The chemical problem at this site is how to cover a patch of β-sheet where greasy side chains lie among acids and bases, with polar loops along the edge. Burying the nonpolar parts is favorable, but any charge buried with them loses its water and needs a partner. The target is the beta subunit of an aromatic-ring-hydroxylating dioxygenase from Frankiaceae, and the binder is a nanobody. All structures and binding effects here are computed, and nothing has been measured.

Target: MTAGEVGLADQFAIHMTLARYCHRCDDADFEGLVALFTADAVFTYGNRSAHGSAELLAFFRDTQSRPEQRGKHLTVNEVYEPDGDRGDRVLAASDFVFLRFASGRLVPAIAGRYHDQFVRVDGEWRIARREVLTLEAFG

Starting nanobody: EVQLVESGGGVVQPGGSLRLSCVASRIDLSYYWMAWYRQTPGNQRDWLATIFRDGDATYADSVKGRFTVSRDNAKNTVYLQMNSLRPEDTALYYCRDFFQSYWGQGTLVTVSS

Backbone model:
């Protein structure tokens, strides 16, 4: 039984958006980071949620502004599945590792999974929904 | 093993209503996004609705306004409320777990005059 497949060009474009997320987050480019989302996007991390661009920007500034809050995000192991029947939405699951400097070394600080909904807006794939599931949340 | 079990299908007159249930075992649905599909003989499965962990949902145009998906994570269950049923809604209805690609066996809905 199958639900269809996401085309390779769309998979690559979404992969690039995932990579840009990591770069912009790590570089504290929070306006550029929010631009990867839809205007009414929903973001969740544990018990916190942010709805829409203004709350997203506030969330990222609150959690990522200080140098000790930042590090290096890696996103890997992407799986893509179509959402709906028009080719304009894709659901993605990926793993992430957040690395932080500690005493001159990069150490894994957080690991987990993203569950994402991407939607096509003006020829570009943007994040409409991101749920961050930390390793501890899986048990 | 992981199981998704659909129930609530049956025979109903046009204009009637049914509520389908999808109960999961050995998987905790509170971590996953879920969907309903249906299939008629000789055809591919048609997507009907997707439901996210917070209860927000999207629908296919053919069922929007008539069908409502909901979830009860405490009961490990997803529901499909089907109203204003039409003969073309006759199909085998499946629930699905995204990303893990588990499917149920289906529950048959027949809408007949």
């Amino acid at each position: 039984m199958t639900a269809g497949e996401v085309g390779l060009a769309d998979q690559f474009a979404i992969h690039m958006t995932l990579a840009r997320y990591c770069h912009r987050c790590d570089d504290a480019d929070f306006e550029g980071l929010v631009a990867l989302f839809t205007a009414d996007a929903v973001f969740t991390y544990g018990n916190r949620s942010a709805h829409g661009s203004a709350e997203l920007l506030a969330f990222f500034r609150d959690t990522q502004s200080r140098p000790e809050q930042r590090g290096k995000h890696l996103t890997v192991n992407e799986v893509y599945e179509p959402d709906g029947d028009r080719g304009d939405r894709v659901l993605a699951a990926s793993d992430f590792v957040f690395l932080r400097f500690a005493s001159g070394r990069l150490v894994p600080a957080i690991a987990g999974r993203y569950h994402d909904q991407f939607v096509r807006v003006d020829g570009e794939w943007r994040i409409a929904r991101r749920e961050v599931l930390t390793l501890e949340a899986f048990g | 093993e992981v199981q998704l079990v659909e129930s609530g299908g049956g025979v109903v007159q046009p204009g009637g209503s049914l509520r389908l249930s999808c109960v999961a075992s050995r998987i905790d649905l509170s971590y996953y996004w879920m969907a309903w599909y249906r299939q008629t003989p000789g055809n591919q499965r048609d997507w009907l609705a997707t439901i996210f962990r917070d209860g927000d949902a999207t629908y296919a145009d053919s069922v929007k306004g008539r069908f409502t998906v909901s979830r009860d994570n405490a009961k490990n269950t997803v529901y499909l409320q089907m109203n204003s049923l039409r003969p073309e809604d006759t199909a085998l209805y499946y629930c699905r777990d995204f990303f893990q690609s588990y499917w149920g066996q289906g529950t048959l809905v027949t809408v007949s005059s």

Numbering runs sequentially along each chain, without an antibody scheme. Substitutions are always in the binder, and each variant is built on and compared with the current lead, initially the starting design.

F52D/D54Q/T58Y changes three CDR2 residues. Phe52 rests on the target's Gln117 and Arg129, Asp54 forms a salt bridge with that arginine, and Thr58 grazes the target's Asp83 and Arg89. Computed binding drops sharply, and no reliable pose emerges. Losing both a ring and an ion pair around the arginine could be responsible, but the substitutions cannot be separated.

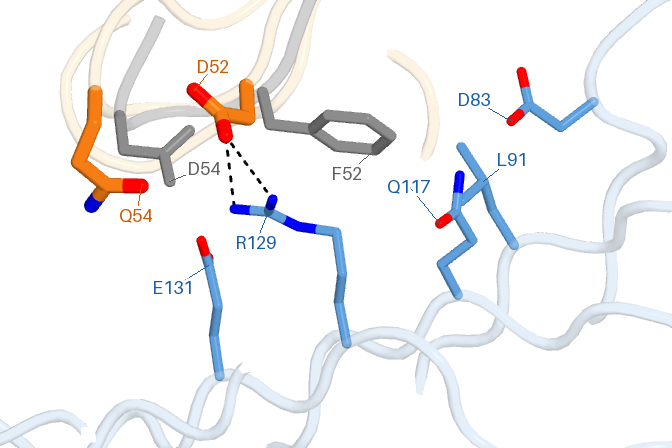
F52D and D54Q near target Asp83, Gln117 and Arg129, with old side chains in gray, new ones in orange and target residues in blue. Dashes in these pictures mark polar contacts in a single prediction; some don't hold up in repeat predictions, and the text doesn't count them.

A57T alters a CDR2 alanine that has no steady contact with the target. The result is a predicted loss. Threonine makes no lasting contact either, while the binder's Thr50 loses its hydrogen bond to target Asp83. The branched side chain may disturb the loop, though the contacts do not show how.

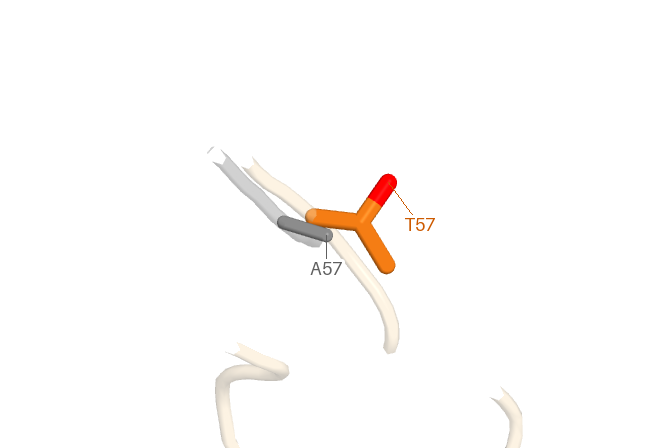
A57T, with no target residue close enough to draw.

F52E alone swaps the ring lying on target Gln117 and Arg129 for an acid. The predicted loss is large, and the complex can no longer be placed with confidence. An acid beside an arginine sounds attractive, but the binder's Asp54 and Asp56 already pair with it, and target Asp83 is nearby. Glutamate probably crowds negative charge into a spot suited to a ring.

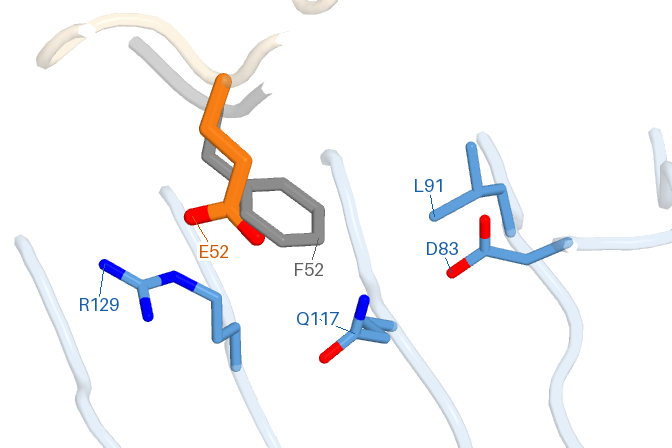
F52E near target Asp83, Leu91, Gln117 and Arg129.

T50V/D56P/F99I replaces Thr50, which hydrogen-bonds to target Asp83; Asp56, which pairs with target Arg129; and CDR3's Phe99, which covers target Leu91, Ala92, Ala93 and His115. Computed binding goes down. On the target, Val50 now touches Leu91, Pro56 hardly reaches Arg129, and Ile99 shifts to Ala93, Arg113 and His115. The binder's Asp54 also ends up near the like charge of target Glu131. Any of these changes could contribute.

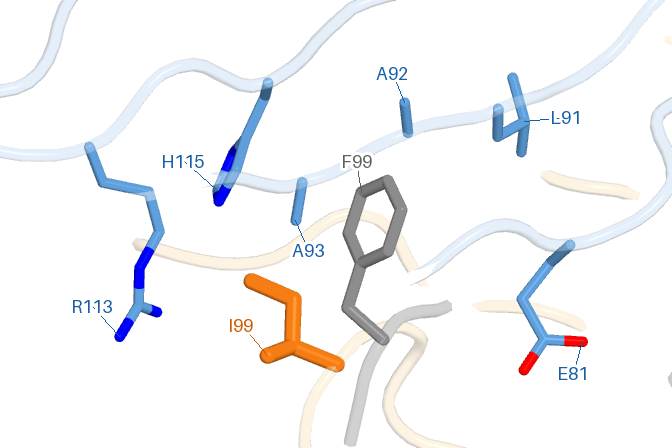
F99I among target Leu91, Ala92, Ala93, Arg113 and His115.

F52V/R53K/F99W changes the same two phenylalanines, along with CDR2's Arg53, which forms a salt bridge with target Glu131. This gives a predicted loss. Val52 keeps only target Arg129, and Lys53 touches the glutamate without the salt bridge. Trp99 retains the old ring's contacts and adds a hydrogen bond to target His115, so the cost may lie in CDR2.

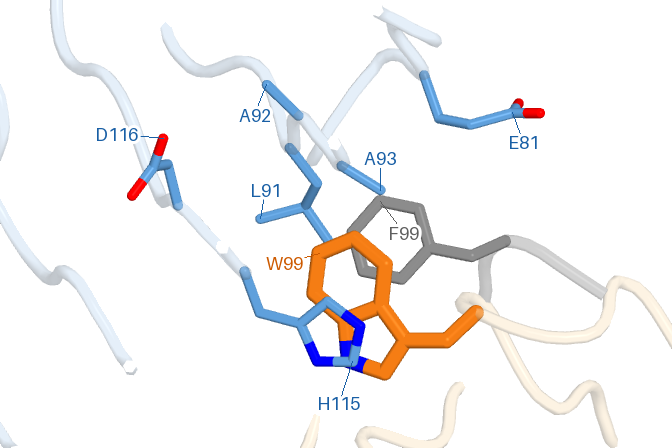
F99W beside target Leu91, Ala92, Ala93 and His115.

F52Y adds a hydroxyl to the ring on target Gln117 and Arg129. Computed binding goes up, and this variant becomes the current lead. Tyr52 keeps the packing and hydrogen-bonds to target Asp83 and Gln117, while the binder's Trp47 and Thr50 gain contacts with target Asp85 and Asp83, respectively. Tyrosine probably fits because it satisfies polar neighbors without giving up the ring or adding charge.

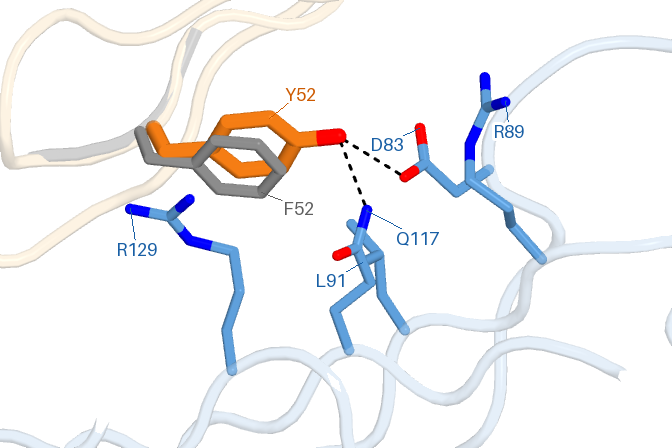
F52Y with target Asp83, Gln117 and Arg129.

D56G removes one of the binder's two salt bridges to target Arg129. Predicted binding is essentially unchanged, and the lead keeps its aspartate. Gly56 scarcely contacts the arginine, but the binder's Asp54 now packs against it, which may make the second acid dispensable.

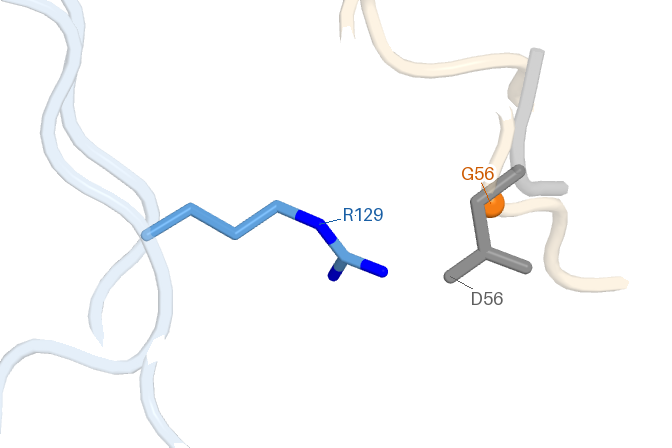
D56G next to target Arg129.

Y32W/Y52H/R96M touches all three CDRs. Tyr32 leans on target His115, Tyr52 bonds to target Asp83 and Gln117, and Arg96 forms a salt bridge with target Glu81. A large predicted loss follows, with no dependable pose to inspect. Histidine is probably too short to replace the tyrosine's bonds, and methionine cannot pair with an acid, but neither is tested alone.

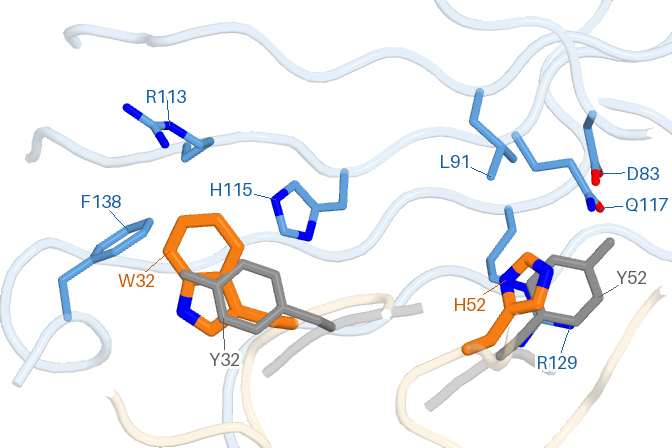
Y52H and Y32W near target Asp83, His115, Gln117 and Arg129.

Y31N/T58Y/F99L starts from a lead in which CDR1's Tyr31 brushes target His115 and Leu133, and Thr58 lies against target Arg89. Phe99 here covers target Val79, Glu81, Leu91, Ala92 and Ala93, with its backbone hydrogen-bonded to the glutamate. Computed binding falls. Asn31 stays marginal, Tyr58 adds contact with target Asp83, and Leu99 keeps the packing but loses the backbone bond. Thr50 also stops packing on that aspartate, so the bulkier Tyr58 may be displacing a useful neighbor.

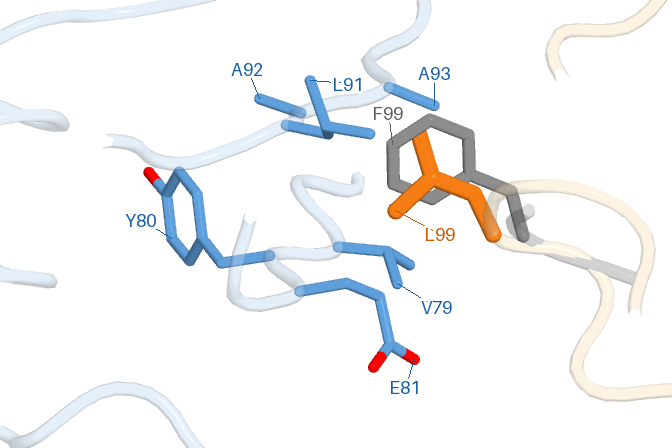
F99L against target Val79, Glu81, Leu91, Ala92 and Ala93.

R96Y exchanges the CDR3 arginine paired with target Glu81 for a neutral ring. It brings a predicted gain and joins F52Y in the current lead. Tyr96 hydrogen-bonds to Glu81 and to the backbone of Ala3 on the target, packing against both and against Thr2. It seems to keep the acid satisfied while also engaging the target's N-terminus, which evidently outweighs the salt bridge in the model.

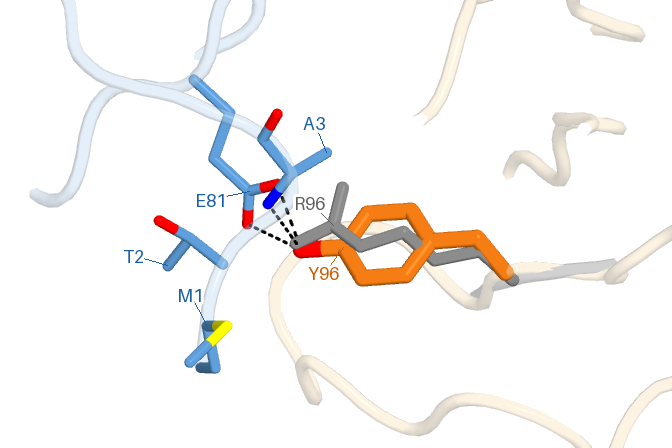
R96Y between target Thr2, Ala3 and Glu81.

Y52F/D56S/Y96R reverts both tyrosines, with their bonds to target Asp83, Gln117, Glu81 and Ala3, and replaces the Asp56 paired with target Arg129. Computed binding goes down steeply. Phe52 only packs, Arg96 returns to its salt bridge, and Ser56 hydrogen-bonds to the target arginine. Since glycine is tolerated at 56, the reversions are the likely cause.

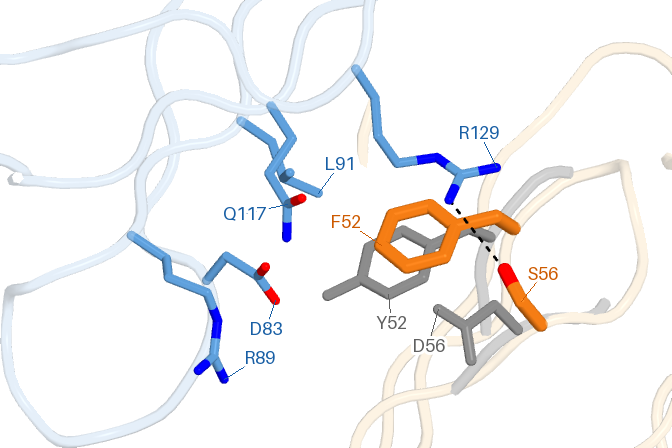
Y52F and D56S near target Asp83, Gln117 and Arg129.

T50H enlarges the threonine that packs on and hydrogen-bonds to target Asp83. The model gives a large predicted loss. His50 keeps both interactions and even reaches target Leu91, but its neighbors suffer: Trp47 leaves target Asp85, Tyr52 no longer packs on target Gln117, and Phe99 loses its backbone bond to target Glu81. The ring is probably too bulky for this space.

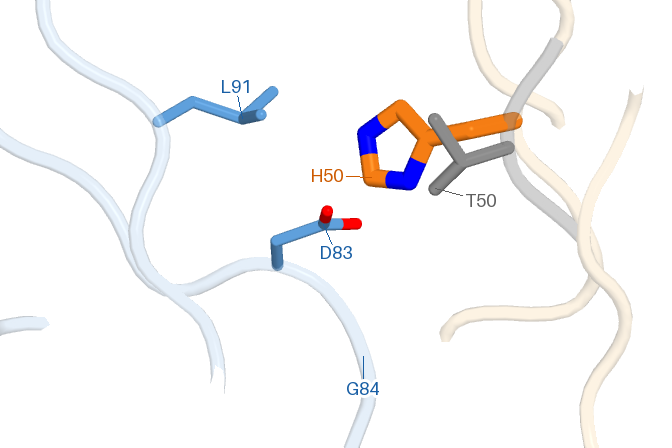
T50H beside target Asp83, Gly84 and Leu91.

Y32R/R53P/T58N replaces Tyr32 on target His115, Arg53 in its salt bridge with target Glu131, and Thr58, which now both packs on and hydrogen-bonds to target Arg89. Computed binding rises, and all three pass into the current lead. Arg32 has no steady partner, Pro53 barely reaches the glutamate, and Asn58 only packs on the arginine. Trp33 and Phe99 each lose an interaction too, so the contacts do not explain the gain. Proline might stiffen CDR2 in a useful shape, but no substitution can be credited individually.

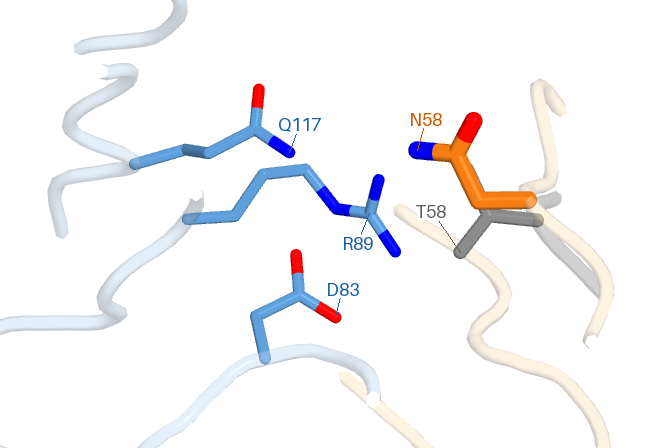
T58N near target Asp83, Arg89 and Gln117.

N58S/Y96R/F99L changes Asn58 on target Arg89, Tyr96 between target Glu81 and the N-terminus, and Phe99 on target Leu91, Ala92, Ala93 and His115. The predicted loss is large. Ser58 makes only glancing contact, Arg96 keeps just a salt bridge, and Leu99 touches only target Ala93 and His115. Giving up Tyr96 probably accounts for part of this, and thinner coverage of the sheet may add to it.

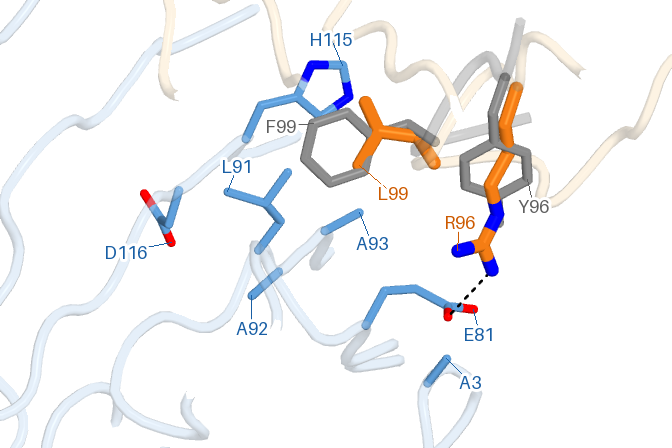
F99L and Y96R near target Ala3, Glu81, Ala93 and His115.

Y52F/Y96L/F98L alters both hydrogen-bonding tyrosines and CDR3's Phe98, which lies on target Glu81 and Leu91. Computed binding goes far down. Phe52 retains only target Arg129, Leu98 only target Leu91, and Leu96 makes no steady contact. Purely nonpolar side chains apparently cannot serve the polar groups that the tyrosines satisfy.

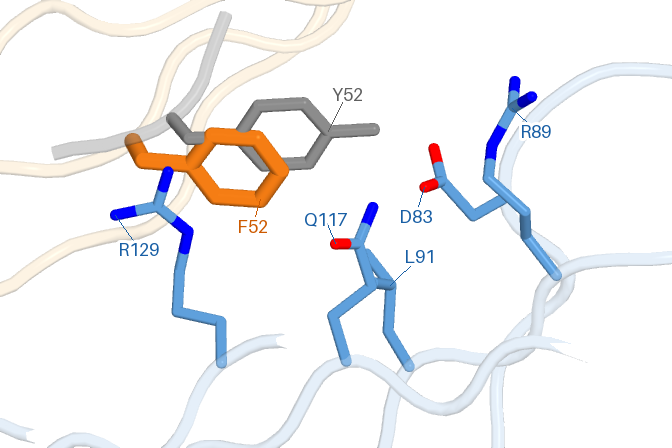
Y52F near target Asp83, Gln117 and Arg129.

The best design overall is therefore Y32R/F52Y/R53P/T58N/R96Y, with a large predicted gain over the start and a confidently modelled interface.

Final nanobody: EVQLVESGGGVVQPGGSLRLSCVASRIDLSYRWMAWYRQTPGNQRDWLATIYPDGDANYADSVKGRFTVSRDNAKNTVYLQMNSLRPEDTALYYCYDFFQSYWGQGTLVTVSS

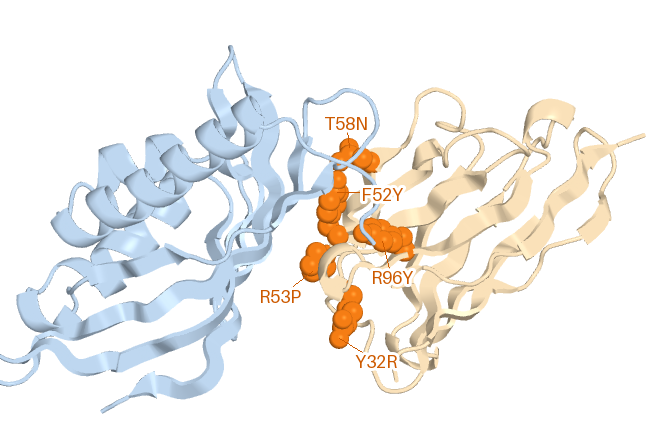
The final complex, with the target in pale blue, the binder in pale orange and side chains that differ from the start as orange spheres.

For this target, the predictions favor aromatic cover over the sheet and neutral hydrogen-bonding groups beside its acids. The clearest cases are binder Tyr52, reaching target Asp83 and Gln117, and binder Tyr96, linking target Glu81 to the N-terminus. The binder's Trp33, Phe98 and Phe99 surround target Leu91, with Trp33 and Phe99 extending to His115. Trp33 is never varied, and the phenylalanines change only in combinations, so the case for keeping them is less direct.

At binder position 50, the predictions favor small, polar threonine against target Asp83. Around the rim, the binder's Asp54 and Asp56 pair with target Arg129 and its Asp61 with target Arg86, though the bridge from Asp56 appears optional and the one from the original Arg53 can go in the right combination. The things to avoid are an acid at 52, histidine's bulk at 50, threonine at 57 and, more tentatively, aliphatic replacements for the CDR3 rings. A new contact or salt bridge is best judged by what it does to the neighboring interactions.